# Refining a nanobody against the UPF0102 protein DDW65_07900

The starting design was a 121-residue nanobody (VHH) that sat across a helix and a neighbouring strand of its target, the UPF0102 protein DDW65_07900 from a Bacillota bacterium. All structures and binding effects described here were computed, not measured.

Target sequence: MNLSKNIKMNSLSNKKDLGDWGENIAAEFLKKQGYLVIDRKFSCPYGEIDLIAREGPIWCFVEVKTRNSSSFGYGYQGVTRLKQKHIIKVAQYYLNQAALYDAPARFDIVSIDLVSTADYKISLIRNAFYMS

Starting nanobody: QVQLQESGGGLVQAGGSLRLSCAASGTTDSILAMGWYRQAPGKEREFVAAIYAGGITTYADSVKGRFTISRDNAKNTVYLQMNSLKPEDTAVYYCAVLLYNDRTLRLRTYWGQGTQVTVSS

Folding the sequences together gives this model.
Amino acid sequence: MNLSKNIKMNSLSNKKDLGDWGENIAAEFLKKQGYLVIDRKFSCPYGEIDLIAREGPIWCFVEVKTRNSSSFGYGYQGVTRLKQKHIIKVAQYYLNQAALYDAPARFDIVSIDLVSTADYKISLIRNAFYMS
Amino acid sequence: QVQLQESGGGLVQAGGSLRLSCAASGTTDSILAMGWYRQAPGKEREFVAAIYAGGITTYADSVKGRFTISRDNAKNTVYLQMNSLKPEDTAVYYCAVLLYNDRTLRLRTYWGQGTQVTVSS
Repeated sequence: MNLSKNIKMNSLSNKKDLGDWGENIAAEFLKKQGYLVIDRKFSCPYGEIDLIAREGPIWCFVEVKTRNSSSFGYGYQGVTRLKQKHIIKVAQYYLNQAALYDAPARFDIVSIDLVSTADYKISLIRNAFYMS
Repeated sequence: QVQLQESGGGLVQAGGSLRLSCAASGTTDSILAMGWYRQAPGKEREFVAAIYAGGITTYADSVKGRFTISRDNAKNTVYLQMNSLKPEDTAVYYCAVLLYNDRTLRLRTYWGQGTQVTVSS
């Protein structure tokens, strides 16, 4: 069975469904890496964050990138500086709303990249960018 | 190689119920998700339902409220309870299992051979 046909089934291949699939997979992957997944799809006026988790005492704000093609380059380069600034504002909003004023925080990326038919590579990039 | 053993298909009248089962064996890789897809004659295979290792479930809009997916983690078995069946549910139903290999960091989907569900009007 061709994975691209199955992943491109319209329930999984449109942008919303592919993103939802990626976020669910990333959440399970993070749990296996020792994270505690706290929240999903948190939204506020500044934007949204895909996953919020803890690794020990650290609050991790996680962006999930799912790519069906390797033609766009390598690594986590798909998170623009503008997107990074929005994610930082959302994280600050979340921490303030939860009264976590001094909590250590970090920004992570989970990347899910199509390698070949039915085969993906999943990567965790800790500390992908910083508050500034 | 992982082996998927599907059962529970058959012929049923509209309004009736069926329960599909799929047992996964022959792997030490982590099962991150299990689910069901279906394919009617002349149509593309479409998503039906999935259950993730942590218990989160997802459903296609066409089956919400009628189908329930569940999993027995000890047996690596996924179930699809199909209630209020309609003629448009007639299809071959395929079990799908998403495996994660922590040595290679690879995710791969494996498919069952399919089981026929026929809903007569």

Residues are numbered sequentially along each chain, not by an antibody scheme. The binder's CDR1 and CDR2 loops met the target helix bearing Asn24, Ile25, Glu28 and Lys32. CDR3 touched the same helix and also ran alongside the strand, making backbone hydrogen bonds with target Ala118, Tyr120 and Ile122. In the binder's framework, Tyr37 rested against target Met9.

Each candidate carried one replacement in the template, meaning the best design so far.

## 1. Ser30→Tyr

Binder Ser30, in CDR1, lay against target Lys32 and formed a hydrogen bond with it. When it came to Ser30→Tyr, predicted binding got worse, and the template was kept. The candidate could not be placed reliably, but a bulky tyrosine may have been unable to reproduce serine's close polar contact.

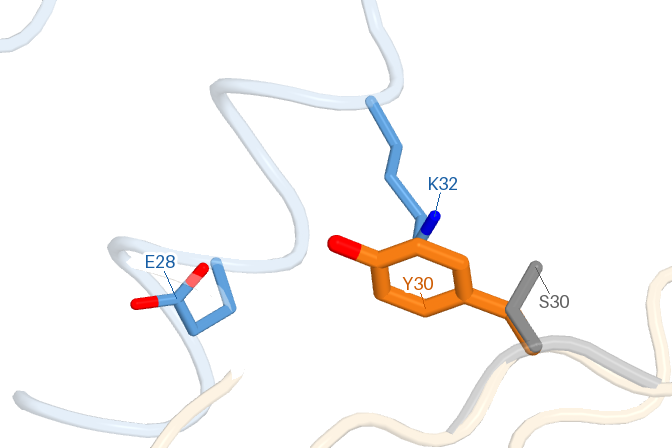
Ser30→Tyr is overlaid on the template's pose, with the old side chain gray, the new one orange, and target Glu28 and Lys32 blue. The close-ups each come from a single predicted structure, whose polar contacts are dashed; some don't hold up in repeat predictions, and the text doesn't count them.

## 2. Arg106→Tyr

In CDR3, Arg106 packed against target Val115 and Lys121 and made a salt bridge with Asp119. The Arg106→Tyr variant was predicted to engage the target about as strongly as the template did, and was not adopted. Tyrosine covered all three residues, while binder Leu105 gained contact with target Lys121. The added packing may have offset the lost salt bridge.

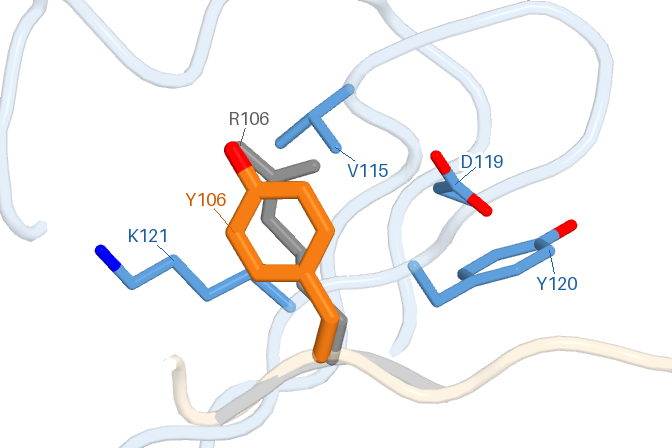
Arg106→Tyr is shown with target Val115, Asp119, Tyr120 and Lys121.

## 3. Arg106→Lys

Lysine preserved the positive charge with which Arg106 paired with target Asp119. Predicted engagement of the target by the Arg106→Lys variant waned sharply, and no dependable pose emerged. Since uncharged tyrosine had been tolerated, a broad, flat group, which arginine and tyrosine share, probably mattered more than charge alone.

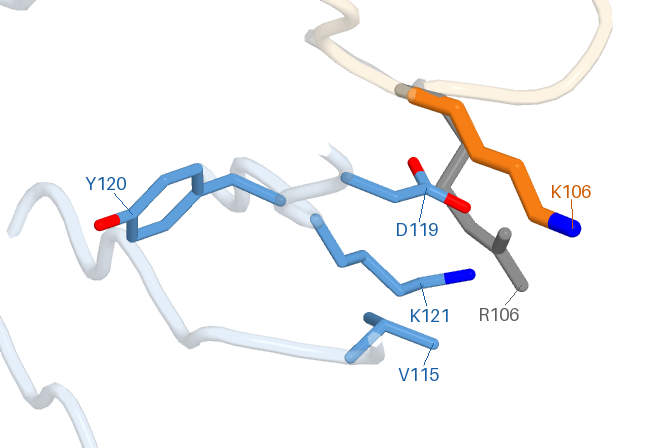
Arg106→Lys is overlaid on the template's pose beside target Val115, Asp119, Tyr120 and Lys121.

## 4. Arg108→Tyr

Arg108, further along CDR3, only grazed target Ala118. The modelled grip of the Arg108→Tyr variant on the target loosened greatly, and its placement was uncertain. The faint original contact did not explain so large a loss.

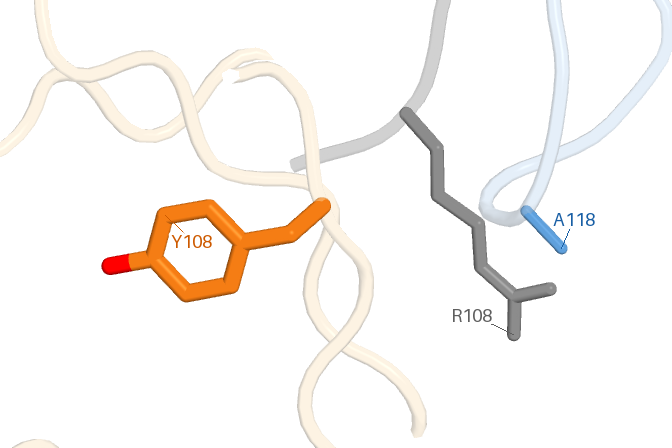
Arg108→Tyr is shown next to target Ala118.

## 5. Arg108→Leu

Leucine put a shorter, nonpolar side chain at the same position near target Ala118. The model said Arg108→Leu severely weakened the interface, and it gave no trustworthy pose. Together with the tyrosine result, this suggested that largely hydrophobic side chains were a poor match here.

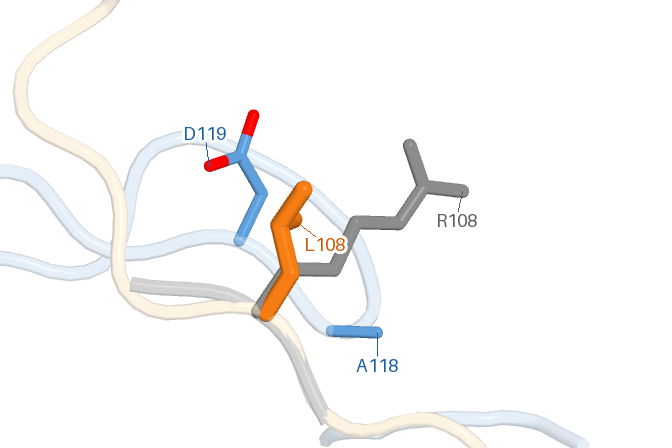
Arg108→Leu is superimposed on the template's pose near target Ala118 and Asp119.

## 6. Leu105→Trp

CDR3 residue Leu105 shared a backbone hydrogen bond with target Ile122. In predicted binding, Leu105→Trp versus the template ended with a large advantage to the template. The candidate's position was unresolved. Tryptophan offers the same backbone groups, but its large ring may have kept the two chains from pairing.

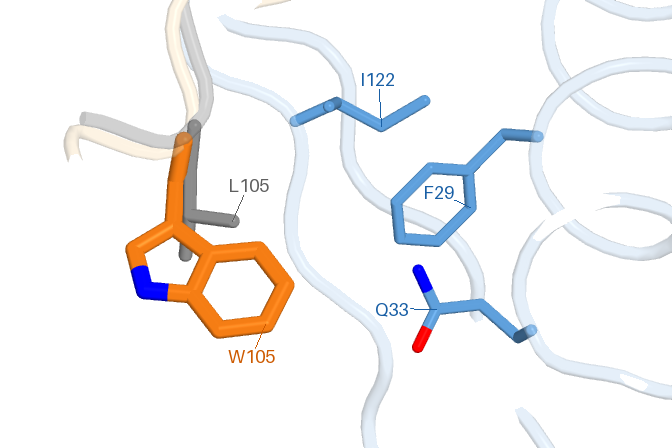
Leu105→Trp is shown with target Phe29, Gln33 and Ile122.

## 7. Ala33→Tyr

Binder Ala33, in CDR1, had no consistent contact with the target. When it came to Ala33→Tyr, predicted binding got better, and this candidate became the template.

The new ring just brushed target Trp21, while binder Leu107 lost its packing against target Ile25. Reaching an aromatic surface that alanine was too short to meet may have helped, although so light a touch did not fully explain the gain.

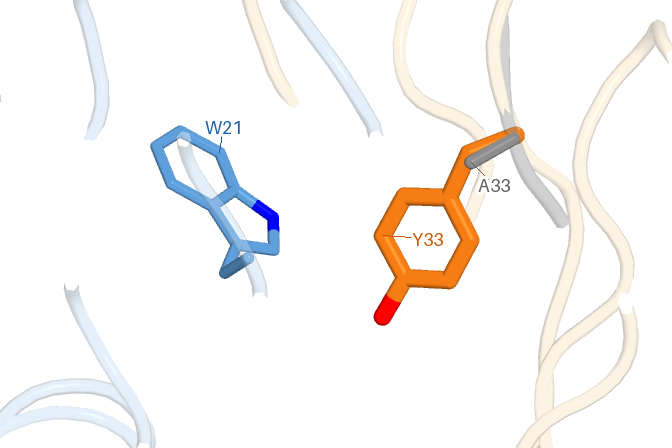
Ala33→Tyr is shown beside target Trp21.

## 8. Tyr100→Arg

Tyr100, in CDR3, lay against target Phe29 and Ile122, bridging helix and strand. The Tyr100→Arg variant was predicted to engage the target far less strongly than the template did, and it lacked a reliable pose. Both target residues are hydrophobic, so they probably suited an aromatic ring better than a flexible, charged chain.

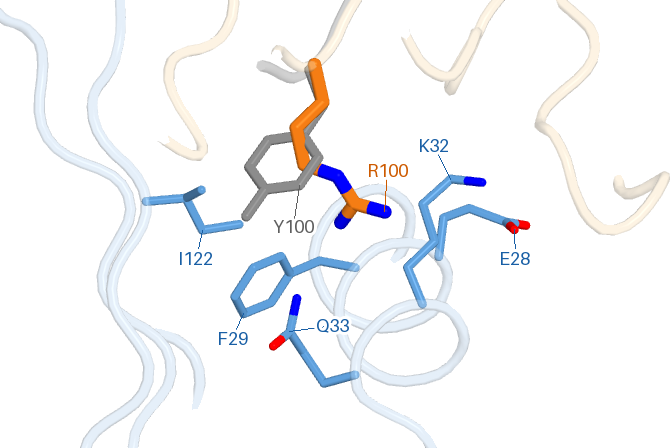
Tyr100→Arg is overlaid on the template's pose among target Glu28, Phe29, Lys32, Gln33 and Ile122.

## 9. Tyr52→Phe

In CDR2, Tyr52 rested on target Asn24, Ile25 and Glu28, and phenylalanine removed only its hydroxyl. Computed engagement of the target by the Tyr52→Phe variant waned steeply, leaving the binding geometry unclear. The hydroxyl may have suited the polar neighbours, but no hydrogen bond had been identified for it, so the contacts left the loss unexplained.

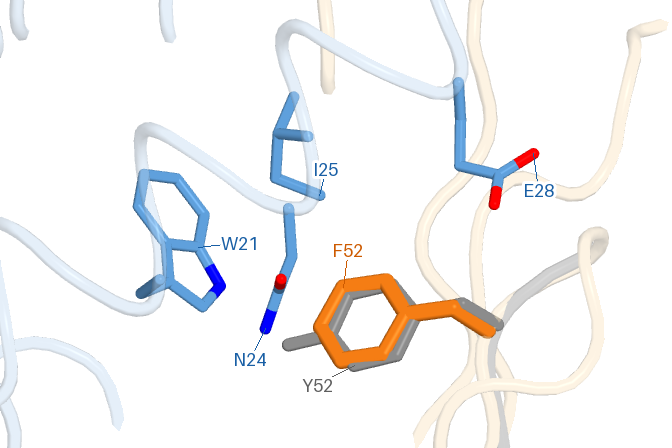
Tyr52→Phe is shown with target Trp21, Asn24, Ile25 and Glu28.

## 10. Ala53→Asp

The next CDR2 residue, Ala53, made only glancing contact with target Glu28. The predicted grip of the Ala53→Asp variant loosened greatly, and no convincing pose was found. Repulsion between two carboxylates was one possible cause, and crowding by a larger side chain was another.

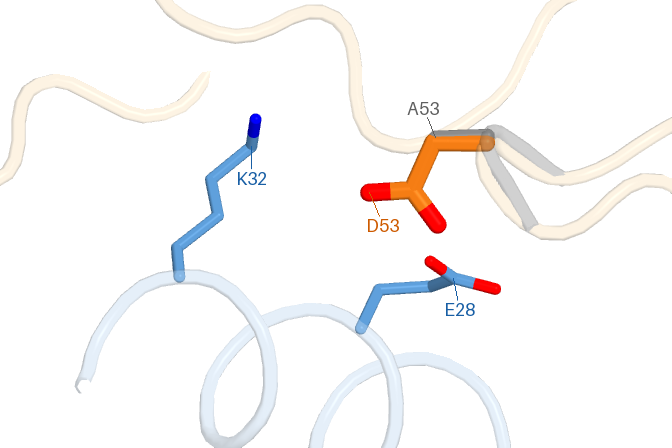
Ala53→Asp is superimposed on the template's pose near target Glu28 and Lys32.

## 11. Ala53→Lys

Lysine instead placed a positive charge where Ala53 had skimmed target Glu28. The model said Ala53→Lys greatly weakened the interface, and it could not position the candidate with confidence. With both charges disfavoured, the likelier explanation was that this position needed a small, neutral residue.

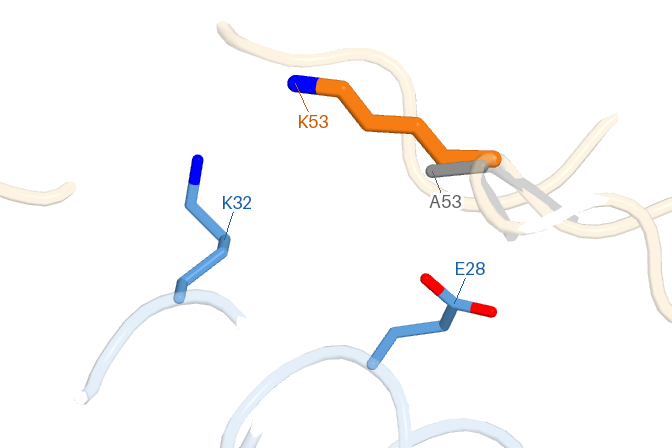
Ala53→Lys is shown with target Glu28 and Lys32.

## 12. Arg108→His

In the current template, CDR3 residue Arg108 lightly touched target Ala118 and Asp119. In predicted binding, Arg108→His versus the template ended with the advantage to the variant. It became the template, carrying both Tyr33 and His108.

Histidine packed against target Ala118. Elsewhere, binder Tyr33 settled onto target Trp21, and binder Thr109 regained the backbone hydrogen bond to target Ala118 seen in the starting design. A compact, polar ring may have seated this stretch of CDR3 better than arginine did, in a way that larger tyrosine and nonpolar leucine could not.

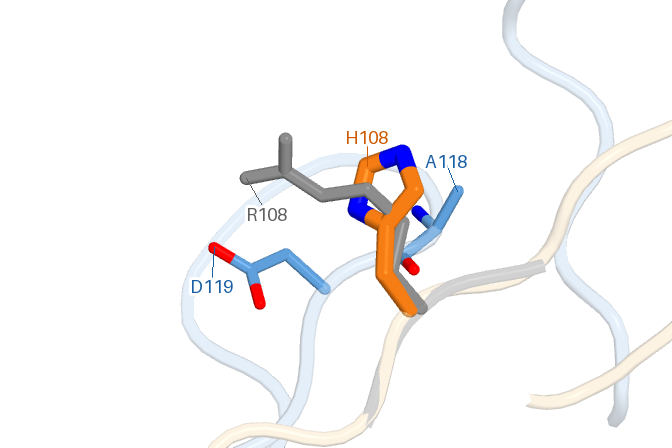
Arg108→His is shown beside target Ala118 and Asp119.

## 13. Thr109→Tyr

Besides its backbone bond to target Ala118, CDR3 residue Thr109 leaned on target Met9. When it came to Thr109→Tyr, computed binding got better, and Tyr109 joined Tyr33 and His108 in the template.

Tyrosine kept both interactions, added packing against target Trp21, Ala118 and Tyr120, and formed a hydrogen bond with Trp21. The binder's framework residue Phe47 also gained a backbone hydrogen bond to target Ser11. The ring probably filled a partly aromatic patch that threonine was too small to cover.

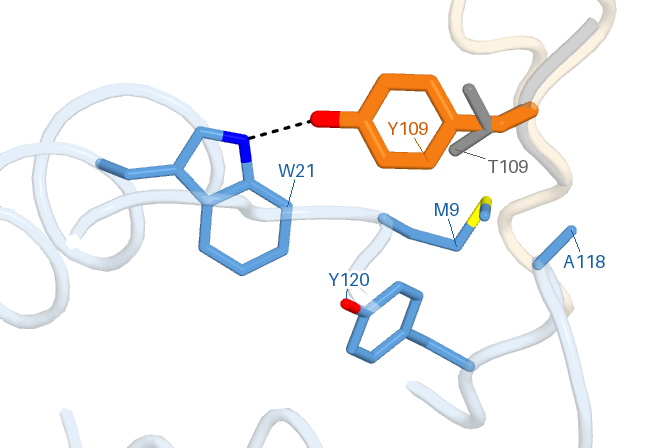
Thr109→Tyr is shown among target Met9, Trp21, Ala118 and Tyr120.

## 14. Leu98→Thr

Leu98, near the start of CDR3, made a hydrophobic contact with target Ile25. The Leu98→Thr variant was predicted to engage the target much less strongly than the template did, and its pose remained uncertain. Shorter and more polar, threonine probably could not cover the isoleucine as leucine had.

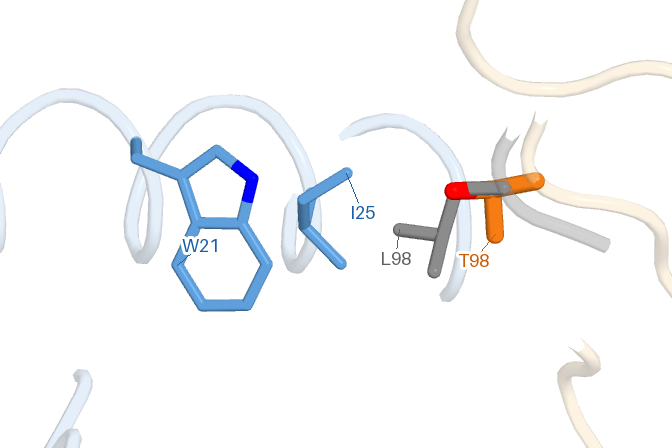
Leu98→Thr is overlaid on the template's pose beside target Trp21 and Ile25.

## 15. Tyr52→Ser

By now, binder Tyr52 touched target Trp21 as well as Asn24, Ile25 and Glu28. Predicted engagement by the Tyr52→Ser variant waned drastically, with no settled placement. Serine offered a hydroxyl without a ring, and phenylalanine had offered the reverse. The position appeared to need both together.

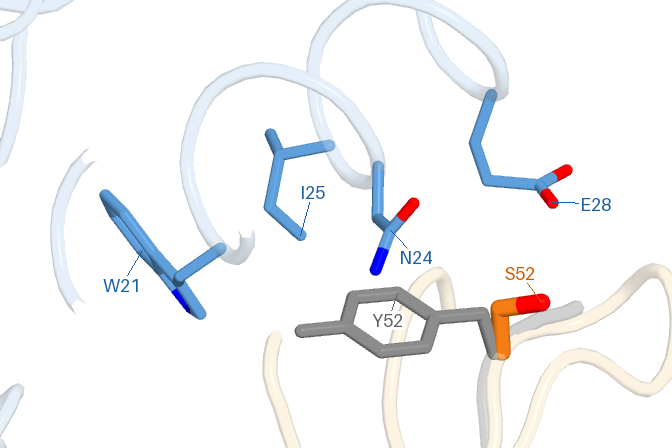
Tyr52→Ser is superimposed on the template's pose with target Trp21, Asn24, Ile25 and Glu28.

## 16. Ile56→Phe

In this template, CDR2 residue Ile56 only just reached target Asn24 and Arg40. The modelled grip of the Ile56→Phe variant on the target loosened.

Phenylalanine packed against target Asn24, but binder Phe47 lost its hydrogen bond to target Ser11, and binder Tyr52 lost its packing against target Trp21. The larger ring may have shifted the nanobody, buying a local contact at a greater cost elsewhere.

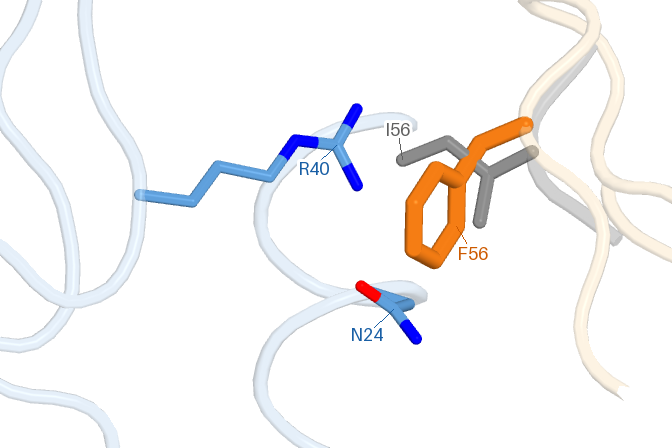
Ile56→Phe is shown with target Asn24 and Arg40.

## 17. Gly54→Arg

Gly54, in CDR2, used its backbone to form a hydrogen bond with target Glu28. The model said Gly54→Arg severely weakened the interface, and it offered no reliable arrangement of the complex. Although arginine can pair with glutamate, glycine allows tight turns and close approaches, and the backbone bond may have depended on these.

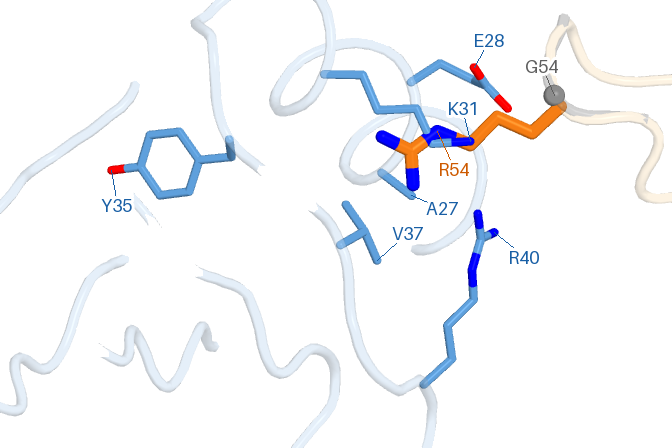
Gly54→Arg is overlaid on the template's pose near target Ala27, Glu28, Lys31, Tyr35, Val37 and Arg40.

## 18. Ser30→Thr

Binder Ser30 still formed its hydrogen bond with target Lys32, and threonine kept the hydroxyl while adding a methyl group. In predicted binding, Ser30→Thr versus the template ended with the advantage to the template.

Threonine lay against Lys32 without the hydrogen bond. Also lost were binder Phe47's bond to target Ser11 and the packing of binder Tyr52 and Tyr109 against target Trp21 and Met9, respectively. As with tyrosine at this position, extra bulk probably disturbed a close polar fit.

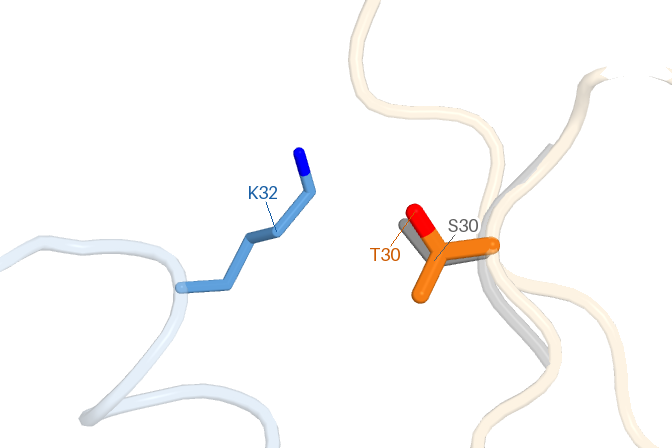
Ser30→Thr is shown beside target Lys32.

## The final design

The best design was Ala33→Tyr/Arg108→His/Thr109→Tyr, reached with candidate 13. Its predicted binding was far better than that of the starting design, and its interface was modelled with confidence.

Final nanobody: QVQLQESGGGLVQAGGSLRLSCAASGTTDSILYMGWYRQAPGKEREFVAAIYAGGITTYADSVKGRFTISRDNAKNTVYLQMNSLKPEDTAVYYCAVLLYNDRTLRLHYYWGQGTQVTVSS

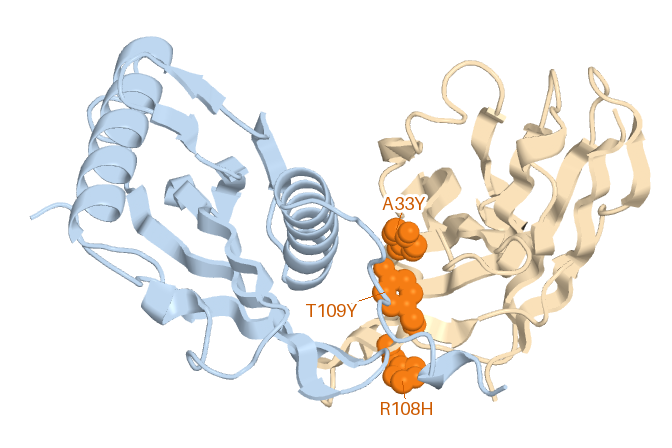
The final complex is shown with the target pale blue, the binder pale orange and the Ala33→Tyr/Arg108→His/Thr109→Tyr side chains as orange spheres.

## What this target wants from a binder

The predictions favoured aromatic packing around target Trp21, supplied by binder Tyr33, Tyr52 and Tyr109. They also favoured hydrophobic cover nearby, with binder Leu98 on target Ile25 and binder Tyr100 across target Phe29 and Ile122.

Near target Glu28 and Lys32, the predictions preferred small binder residues: Ser30 for its hydrogen bond, Ala53 for a close fit and Gly54 for its backbone contact. Along target Ala118 to Ile122, they favoured backbone pairing through binder Leu105, Leu107 and Tyr109. Between those residues, position 106 accepted the flat groups of arginine or tyrosine. Position 108 did best with histidine, which in the final model also formed a hydrogen bond with the backbone of target Ala118.

On the binder, the predictions argued against added bulk at 30, 53, 54, 56 and 105, and against removing either the ring or the hydroxyl of Tyr52. They also disfavoured threonine at 98, arginine at 100, lysine at 106, and leucine or tyrosine at 108. Even conservative replacements could be costly at established contacts, whereas the predicted gains came where a side chain had been making little use of the target surface beside it.